# Mutating a nanobody against a Bradyrhizobium DUF6894 protein

Target, a DUF6894 domain-containing protein from Bradyrhizobium: MPRYYFDLRDDTGVALDEEGLELASSRAVQAEAAKSVADMARDAIVSAPAAGGRQSMAIDVRDARGPVMQVNFSFAIETFRTPSTSRDH

Starting nanobody, numbered sequentially along its chain: ELQLVESGGGLVQAGGSLTVSCAASGDLSDGYRLGWSRQAPGKERELVAEIKYGRYKSYADTVKGRFTISRDNAKNTLYLQMNSLKPEDTAMYYCAAREFTRHGEIEEHWGQGTQVTVSG

Predicted structure:
Amino acid sequence: MPRYYFDLRDDTGVALDEEGLELASSRAVQAEAAKSVADMARDAIVSAPAAGGRQSMAIDVRDARGPVMQVNFSFAIETFRTPSTSRDH
Amino acid sequence: ELQLVESGGGLVQAGGSLTVSCAASGDLSDGYRLGWSRQAPGKERELVAEIKYGRYKSYADTVKGRFTISRDNAKNTLYLQMNSLKPEDTAMYYCAAREFTRHGEIEEHWGQGTQVTVSG
Repeated sequence: MPRYYFDLRDDTGVALDEEGLELASSRAVQAEAAKSVADMARDAIVSAPAAGGRQSMAIDVRDARGPVMQVNFSFAIETFRTPSTSRDH
Repeated sequence: ELQLVESGGGLVQAGGSLTVSCAASGDLSDGYRLGWSRQAPGKERELVAEIKYGRYKSYADTVKGRFTISRDNAKNTLYLQMNSLKPEDTAMYYCAAREFTRHGEIEEHWGQGTQVTVSG
């Protein structure tokens, strides 16, 4: 089976996937990229500052012949009303 | 609660190698960040190596190229292989697991540590 590498890309740089995964189909490659993006996105959204702007991230997929695909994700948090302190009546 | 127990520490000569292990009492597959930190006497604890999202490894600049983090999901065990050890690597080594709670908070679990002493 071919081996694919799923590098993390965000505004601070790139974290290389040195281990990779052996996958048999393009659907399996896309599914793995989707899982990686979801993990990154949850971490970034939970940790985002309240006044933060748009953030962008991606999974760069490569194999022995070079780049295969890139899965992009971006988000912004818009606050319309500051949540109240929970101890007020 | 998840319990983490480190082992494999000891005395080793400079230039030598050592592997430390972290056995977990529960399933580590839910931990989104698994890592090793170290603390030398009188110093702050520093992150040495981390696996994020089950696969993405990162290392402190001071150990890059010498240390390798890995895990065995079947054994619920995290490893740190340390090569080309230096006296500066002498520290108590701690295993950590970080998880998201269902309330969006980060919960940290730490072991009690294993001592690594590098002489020469």

All structures and binding effects here are computed predictions, not experimental measurements.

## Design 1

Q: With the starting nanobody as the baseline, characterise the effect of the mutations R55->L/F100->M on binding.

A: Unfavourable: predicted binding suffers. In the baseline, the binder's R55, in CDR2, forms salt bridges with target D17 and E32 and rests against L21. Its F100, in CDR3, lies on the target's helical R42, D43 and V46. The variant cannot be placed reliably. Lost charge pairing may contribute, but either mutation could be responsible.

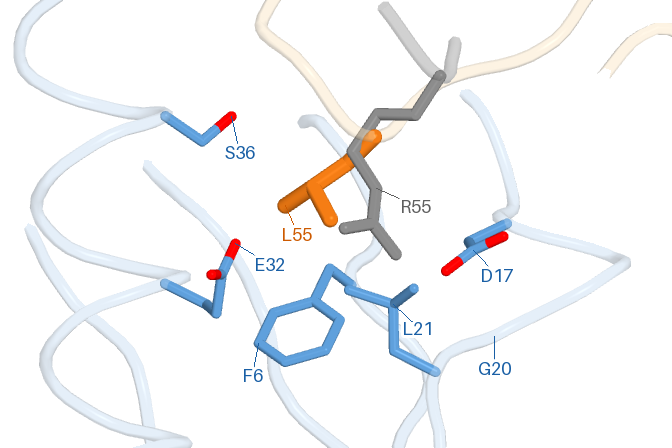
R55->L near target D17, L21 and E32, with the old side chain in gray, the new one in orange and target residues in blue. Only one of the repeated predictions is pictured each time, with dashes for its possible hydrogen bonds; the discussion ignores those that don't recur across predictions.

## Design 2

Q: How would you describe the impact of F100->K on binding?

A: Negative, by prediction, so F100 stays. No convincing bound arrangement emerges. Lysine could in principle pair with target D43, but its charged tip is probably a poor substitute for a ring lying against the target's nonpolar V46 and positive R42.

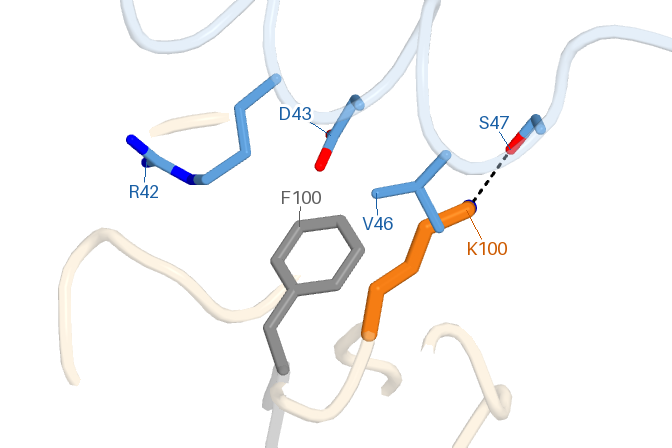
F100->K beside target R42, D43, V46 and S47.

## Design 3

Q: Would Y53->V/Y56->F, both in CDR2, tighten or loosen the grip on the target?

A: Loosen it, the prediction says, and the baseline stands. The binder's Y53 touches target L8, D39, M40 and D43, hydrogen bonding to D43. Its Y56 touches target L8 and hydrogen bonds to S36 and the backbone of F6. The mutations remove a ring and both hydroxyls, and with the variant's placement uncertain, we cannot separate those losses.

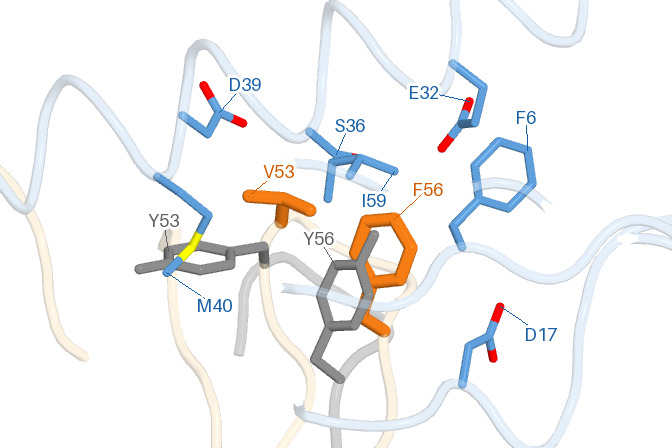
Y53->V/Y56->F among target F6, S36, D39 and M40.

## Design 4

Q: Give me a call on K52->R/Y56->F: keep, cut, or indifferent?

A: Keep; predicted binding improves greatly, and this becomes the baseline. In CDR2, K52 has no lasting contact, whereas R52 lies against target L8 and forms a salt bridge with D10. F56 gives up the tyrosine's hydrogen bonds and nestles among target F6, L8, A15 and D17.

Elsewhere, the binder's K57 gains a backbone-to-backbone hydrogen bond with target L16 and a salt bridge with E18, and its Y53 gains a hydrogen bond to the backbone of target D39. The binder's R33 loses its salt bridge to target D43, and its F100 leaves target R42. CDR2 seems to seat better along the target's strands, though neither mutation can take sole credit.

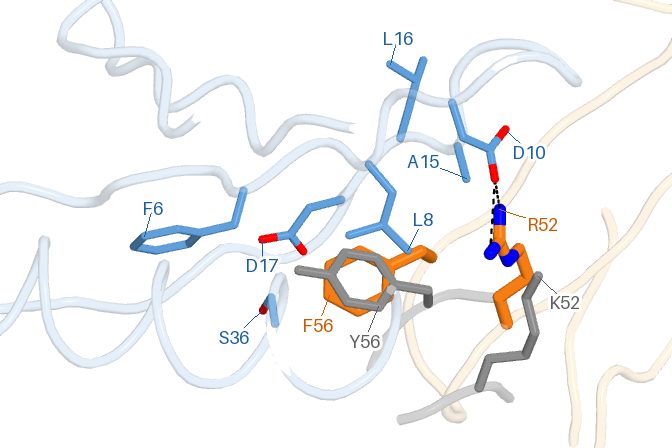
K52->R/Y56->F among target F6, L8, D10, A15 and D17.

## Design 5

Q: Characterise the effect of Y53->N on binding to the target.

A: Very unfavourable: predicted binding suffers badly, so Y53 stays. The variant finds no dependable position. Asparagine can hydrogen bond, but is probably too short to span target L8, D39, M40 and D43 as tyrosine does.

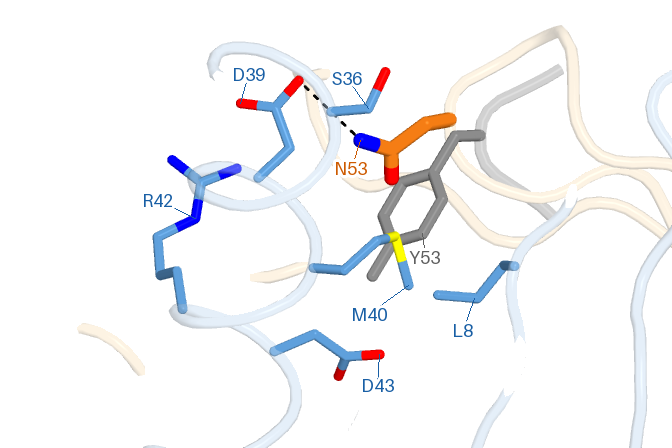
Y53->N beside target L8, D39, M40 and D43.

## Design 6

Q: How would you describe the impact of F56->Y/F100->M?

A: Negative, as modelled, and the baseline holds. Y56 keeps the ring's packing and adds a hydrogen bond to target S36. M100 reaches only target V46, whereas phenylalanine also covers D43 and S47. The cost may lie in that thinner packing or in burying a hydroxyl; either way, an added hydrogen bond does not guarantee a better design.

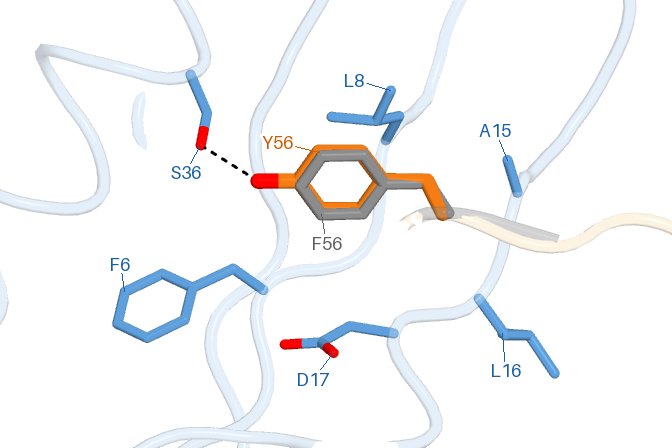
F56->Y among target F6, L8, A15, D17 and S36.

## Design 7

Q: Would R52->N tighten or loosen the grip on the target?

A: Loosen it greatly, by prediction, so R52 stays. No trustworthy complex emerges. Short, neutral asparagine cannot form arginine's salt bridge with target D10 and offers less surface to target L8. This suggests that reach, charge or both matter here.

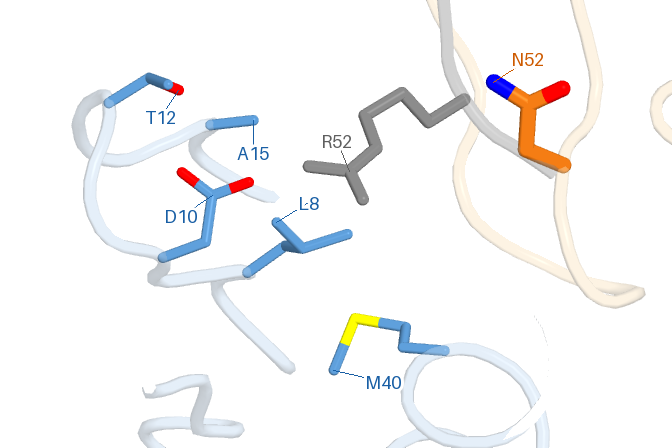
R52->N near target L8 and D10.

## Design 8

Q: Give me a call on F56->K/S58->A: keep, cut, or indifferent?

A: Cut; predicted binding worsens. K56 leaves the ring's site around target F6 and L8 for a salt bridge with target D10 and a hydrogen bond to T12. A58, also in CDR2, loses serine's contact with target A15.

The nanobody shifts, gaining links from its D30, R33 and R55 to target S36, D43 and the F6 backbone, respectively. Meanwhile its R52 loses target L8 and D10, and its Y53 loses the bond to the backbone of target D39. The new polar contacts apparently do not repay those surrendered.

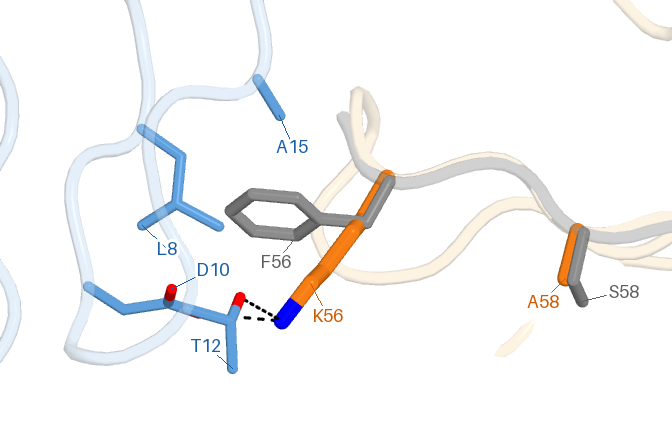
F56->K/S58->A near target L8, D10, T12 and A15, with the old binder laid onto the new pose.

## Design 9

Q: Characterise the effect of R55->S/F56->G on binding.

A: Strongly unfavourable: computed binding falls sharply, and the baseline stands. Where this variant would sit is unclear. Serine lacks the charge that pairs with target D17 and E32, and glycine has nothing to lay against target F6, L8 and A15. Both losses plausibly contribute.

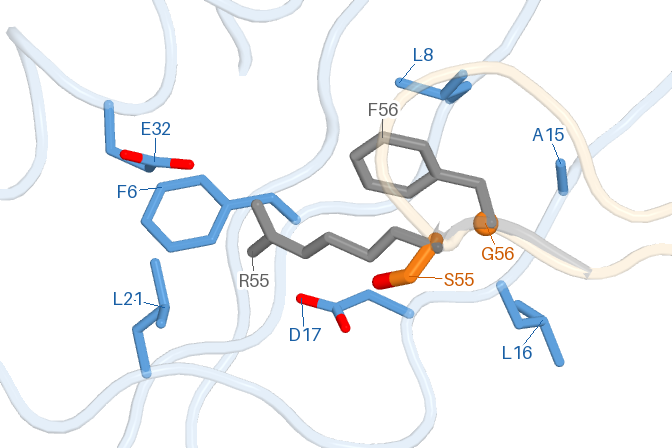
R55->S/F56->G near target F6, L8, D17 and E32, with the variant laid onto the earlier design's pose.

## Design 10

Q: How would you describe the impact of Y53->R on binding?

A: Strongly negative in the prediction, so Y53 stays. R53 touches target D39 and forms a salt bridge with it, and the binder's R55 picks up target E19. But tyrosine's hydrogen bonds and its contacts with target L8, M40 and D43 disappear. Matching a nearby charge seems to be worth less than the ring's broad fit.

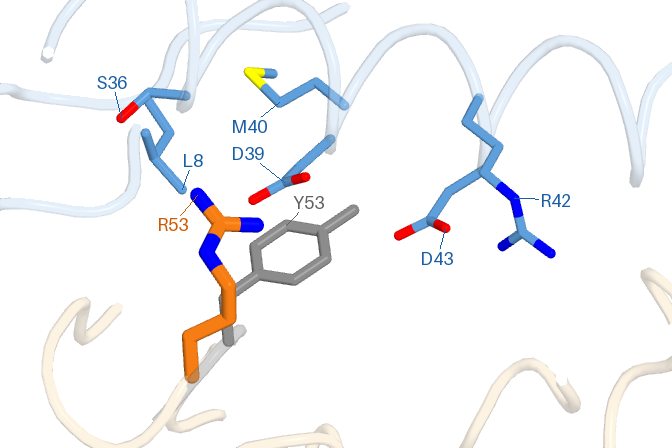
Y53->R beside target L8, D39, M40 and D43.

## Design 11

Q: Would Y53->L/G104->S tighten or loosen the grip?

A: Loosen it considerably, as modelled, and neither mutation is kept. The variant has no clear docking position. Leucine is hydrophobic but lacks tyrosine's flat ring and hydroxyl. The baseline's G104, in CDR3, only grazes target V46, so position 53 is the likelier cause, though this pair cannot prove it.

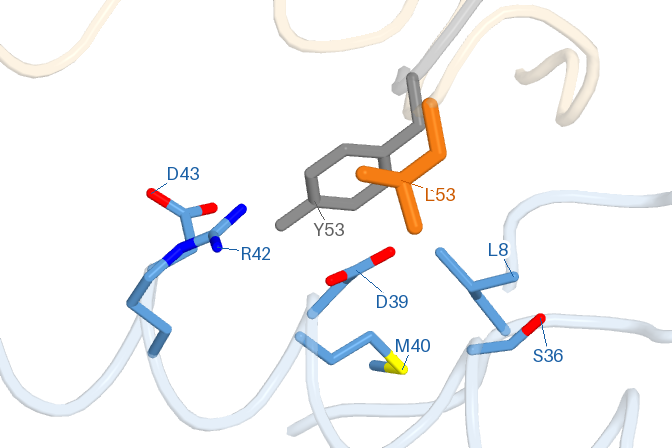
Y53->L near target L8, D39, M40 and D43.

## Design 12

Q: Give me a call on Y53->Q: keep, cut, or indifferent?

A: Cut; predicted binding is much worse, and the complex is too uncertain to read. Glutamine reaches further than asparagine, yet a flexible amide apparently cannot replace a ring that packs against the target's strand and helix together.

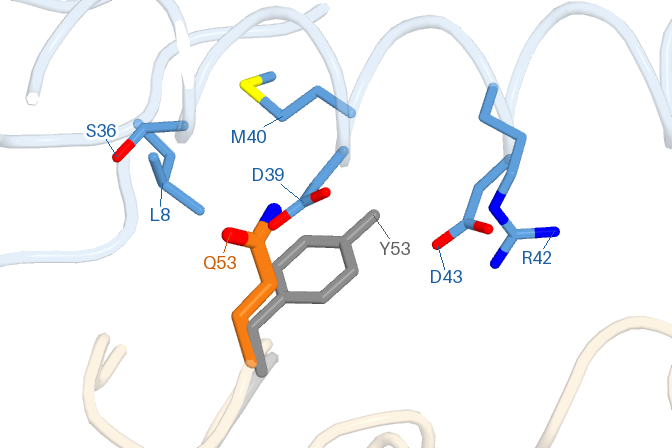
Y53->Q beside target L8, D39, M40 and D43.

## Design 13

Q: Characterise the effect of F100->I on binding to the target.

A: Favourable: predicted binding improves, and I100 joins R52 and F56 in the baseline. Isoleucine keeps the packing against target D43 and V46 while giving up S47. A compact, branched side chain may suit this helix surface, but the contacts alone do not explain the gain.

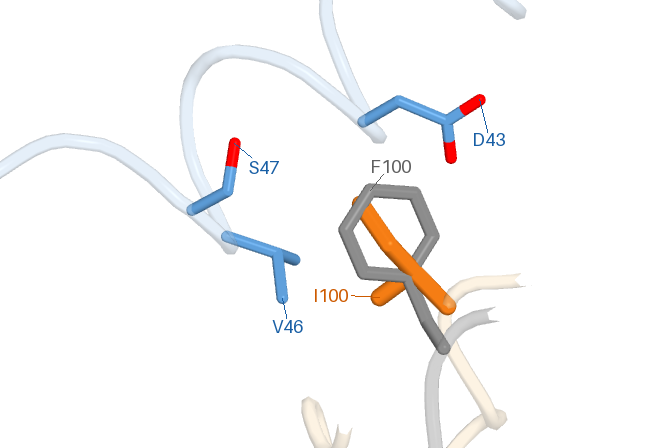
F100->I beside target D43, V46 and S47.

## Design 14

Q: How would you describe the impact of Y53->V/G104->D?

A: Very negative, by prediction, and the baseline holds. No reliable binding mode appears. Valine cannot supply tyrosine's hydrogen bonds to target D39 and D43. Aspartate at binder position 104 also brings negative charge towards an acidic helix, which may add to the cost.

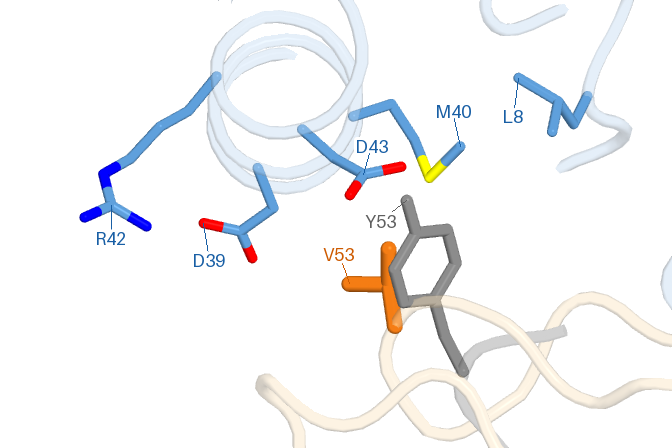
Y53->V near target L8, D39 and D43.

## Design 15

Q: Would Y53->K/I100->Y tighten or loosen the grip on the target?

A: Loosen it greatly, the prediction says, so both are dropped. K53 trades tyrosine's packing and hydrogen bonds for a salt bridge with target D43. Y100 meets target S47 instead of D43 and V46, and the binder's R52 loses contact with target L8. Again, a salt bridge seems poor compensation for lost packing.

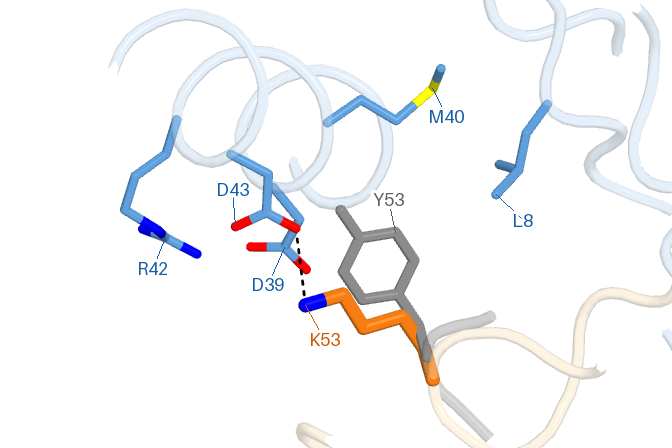
Y53->K beside target L8, D39 and D43.

## Design 16

Q: Give me a call on K57->G: keep, cut, or indifferent?

A: Cut; computed binding worsens sharply, with no well-defined complex. The binder's K57 bonds backbone to backbone with target L16, while its side chain lies against target E18 and pairs with its charge. Glycine removes that side chain, and its flexibility may also unsettle the backbone pairing.

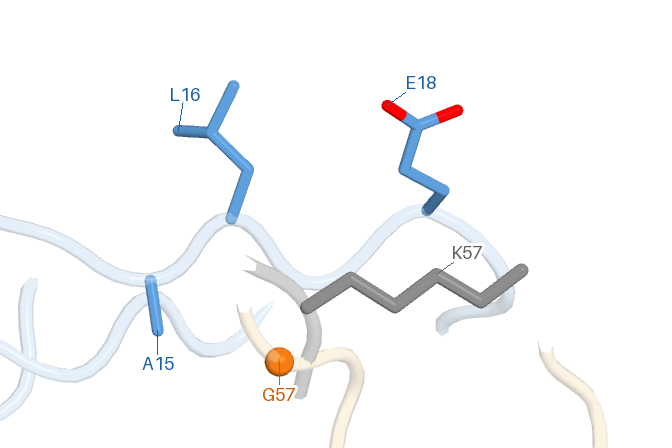
K57->G beside target A15, L16 and E18.

## Design 17

Q: Characterise the effect of Y53->G on binding.

A: Very unfavourable: modelled binding suffers heavily, so Y53 stays. Glycine merely brushes target M40, leaving tyrosine's contacts unfilled. The binder's F56 gains target D7 and M40 but loses D17, and its R55 stops packing against target D17 and L21. The tyrosine may therefore also help position its neighbours.

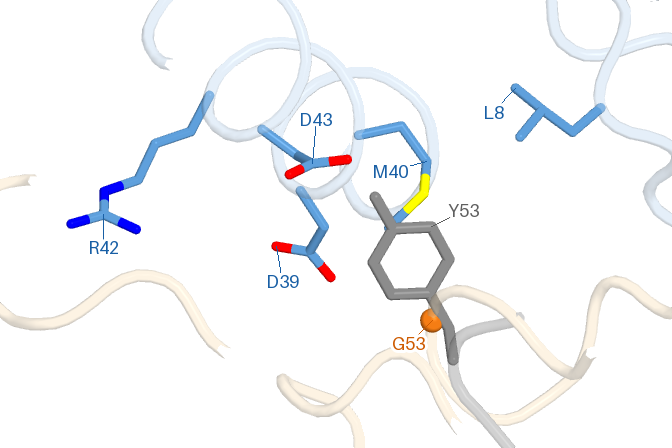
Y53->G near target L8, D39, M40 and D43.

## Design 18

Q: How would you describe the impact of R52->Y/G104->I?

A: Strongly negative, as computed, and the baseline stands. The variant cannot be positioned with confidence. Tyrosine cannot replace the salt bridge to target D10, and isoleucine adds bulk where glycine skims target V46. The result fits a need for arginine at 52, although crowding in CDR3 may contribute.

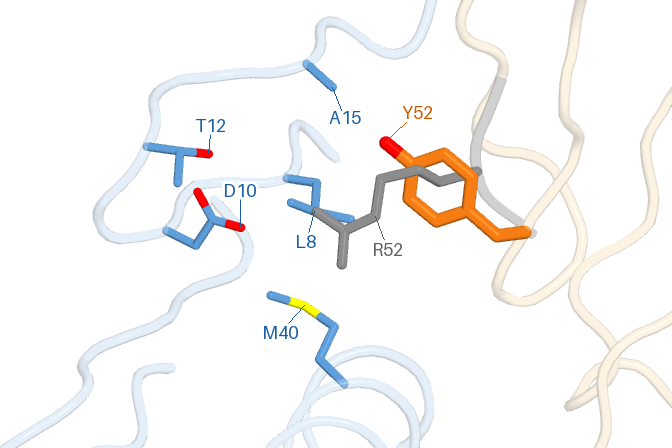
R52->Y near target L8 and D10.

## Design 19

Q: Would G31->I/I100->L tighten or loosen the grip?

A: Loosen it greatly, by prediction, and neither is kept. Binder position 31, in CDR1, makes no lasting contact before or after. L100 only brushes target D43 and V46, where isoleucine packs against them. Side-chain branching may matter, or CDR1 may need glycine's flexibility, but the contacts hardly explain so large a drop.

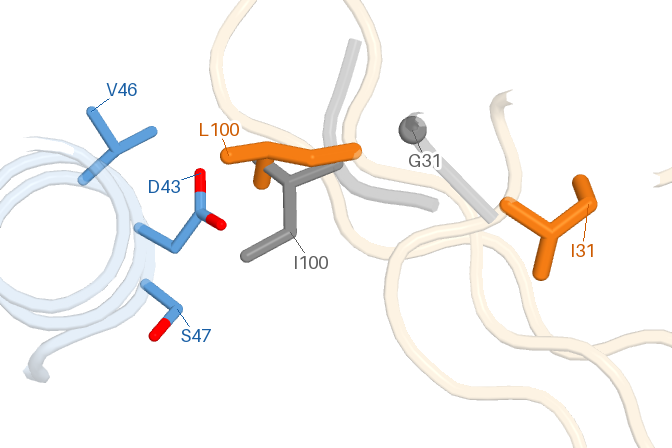
G31->I/I100->L, with target D43, V46 and S47.

## What this target wants from a binder

The best design carries K52->R/Y56->F/F100->I and is predicted to bind far better than the starting nanobody, with moderate confidence in its modelled interface.

Its sequence: ELQLVESGGGLVQAGGSLTVSCAASGDLSDGYRLGWSRQAPGKERELVAEIRYGRFKSYADTVKGRFTISRDNAKNTLYLQMNSLKPEDTAMYYCAAREITRHGEIEEHWGQGTQVTVSG

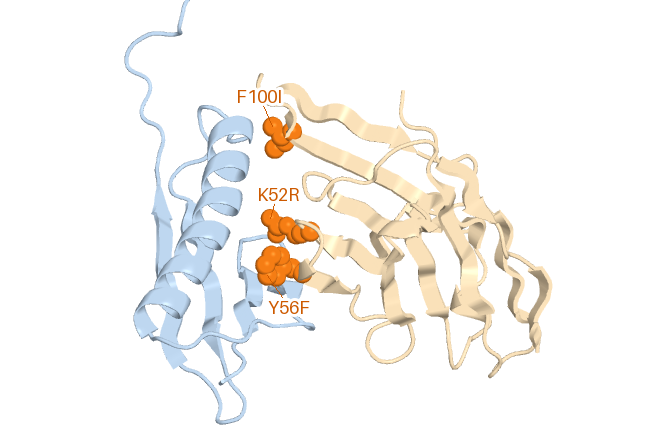
The whole final complex, with the target in pale blue, the binder in pale orange and the side chains that differ from the start as orange spheres.

The predictions favour an interface carried by CDR2, with aromatic rings at its centre. The clearest preference is tyrosine at binder position 53, packing against target L8, D39 and D43 and hydrogen bonding to D43 and the backbone of D39. At 56 they favour phenylalanine, against target F6, L8, A15, L16 and D17, although that position never changes alone.

Around these rings, they favour long, positive side chains facing the target's acids: binder R52 with target D10, binder R55 with target D17 and E32, and binder K57 with target E18, alongside its backbone bond to target L16. Single mutations support R52 and K57, while the case for R55 rests on paired ones. The binder's small S58 adds contact with target A15. In CDR3, the favoured residue at 100 is the branched, nonpolar isoleucine, against target D43 and V46.

The predictions argue against replacing the binder's Y53, shortening and neutralising its positive CDR2 residues, or putting lysine at 100. They also discourage trading ring packing for a new salt bridge: positive charge appears most useful here around the packed centre, with the rings left in place.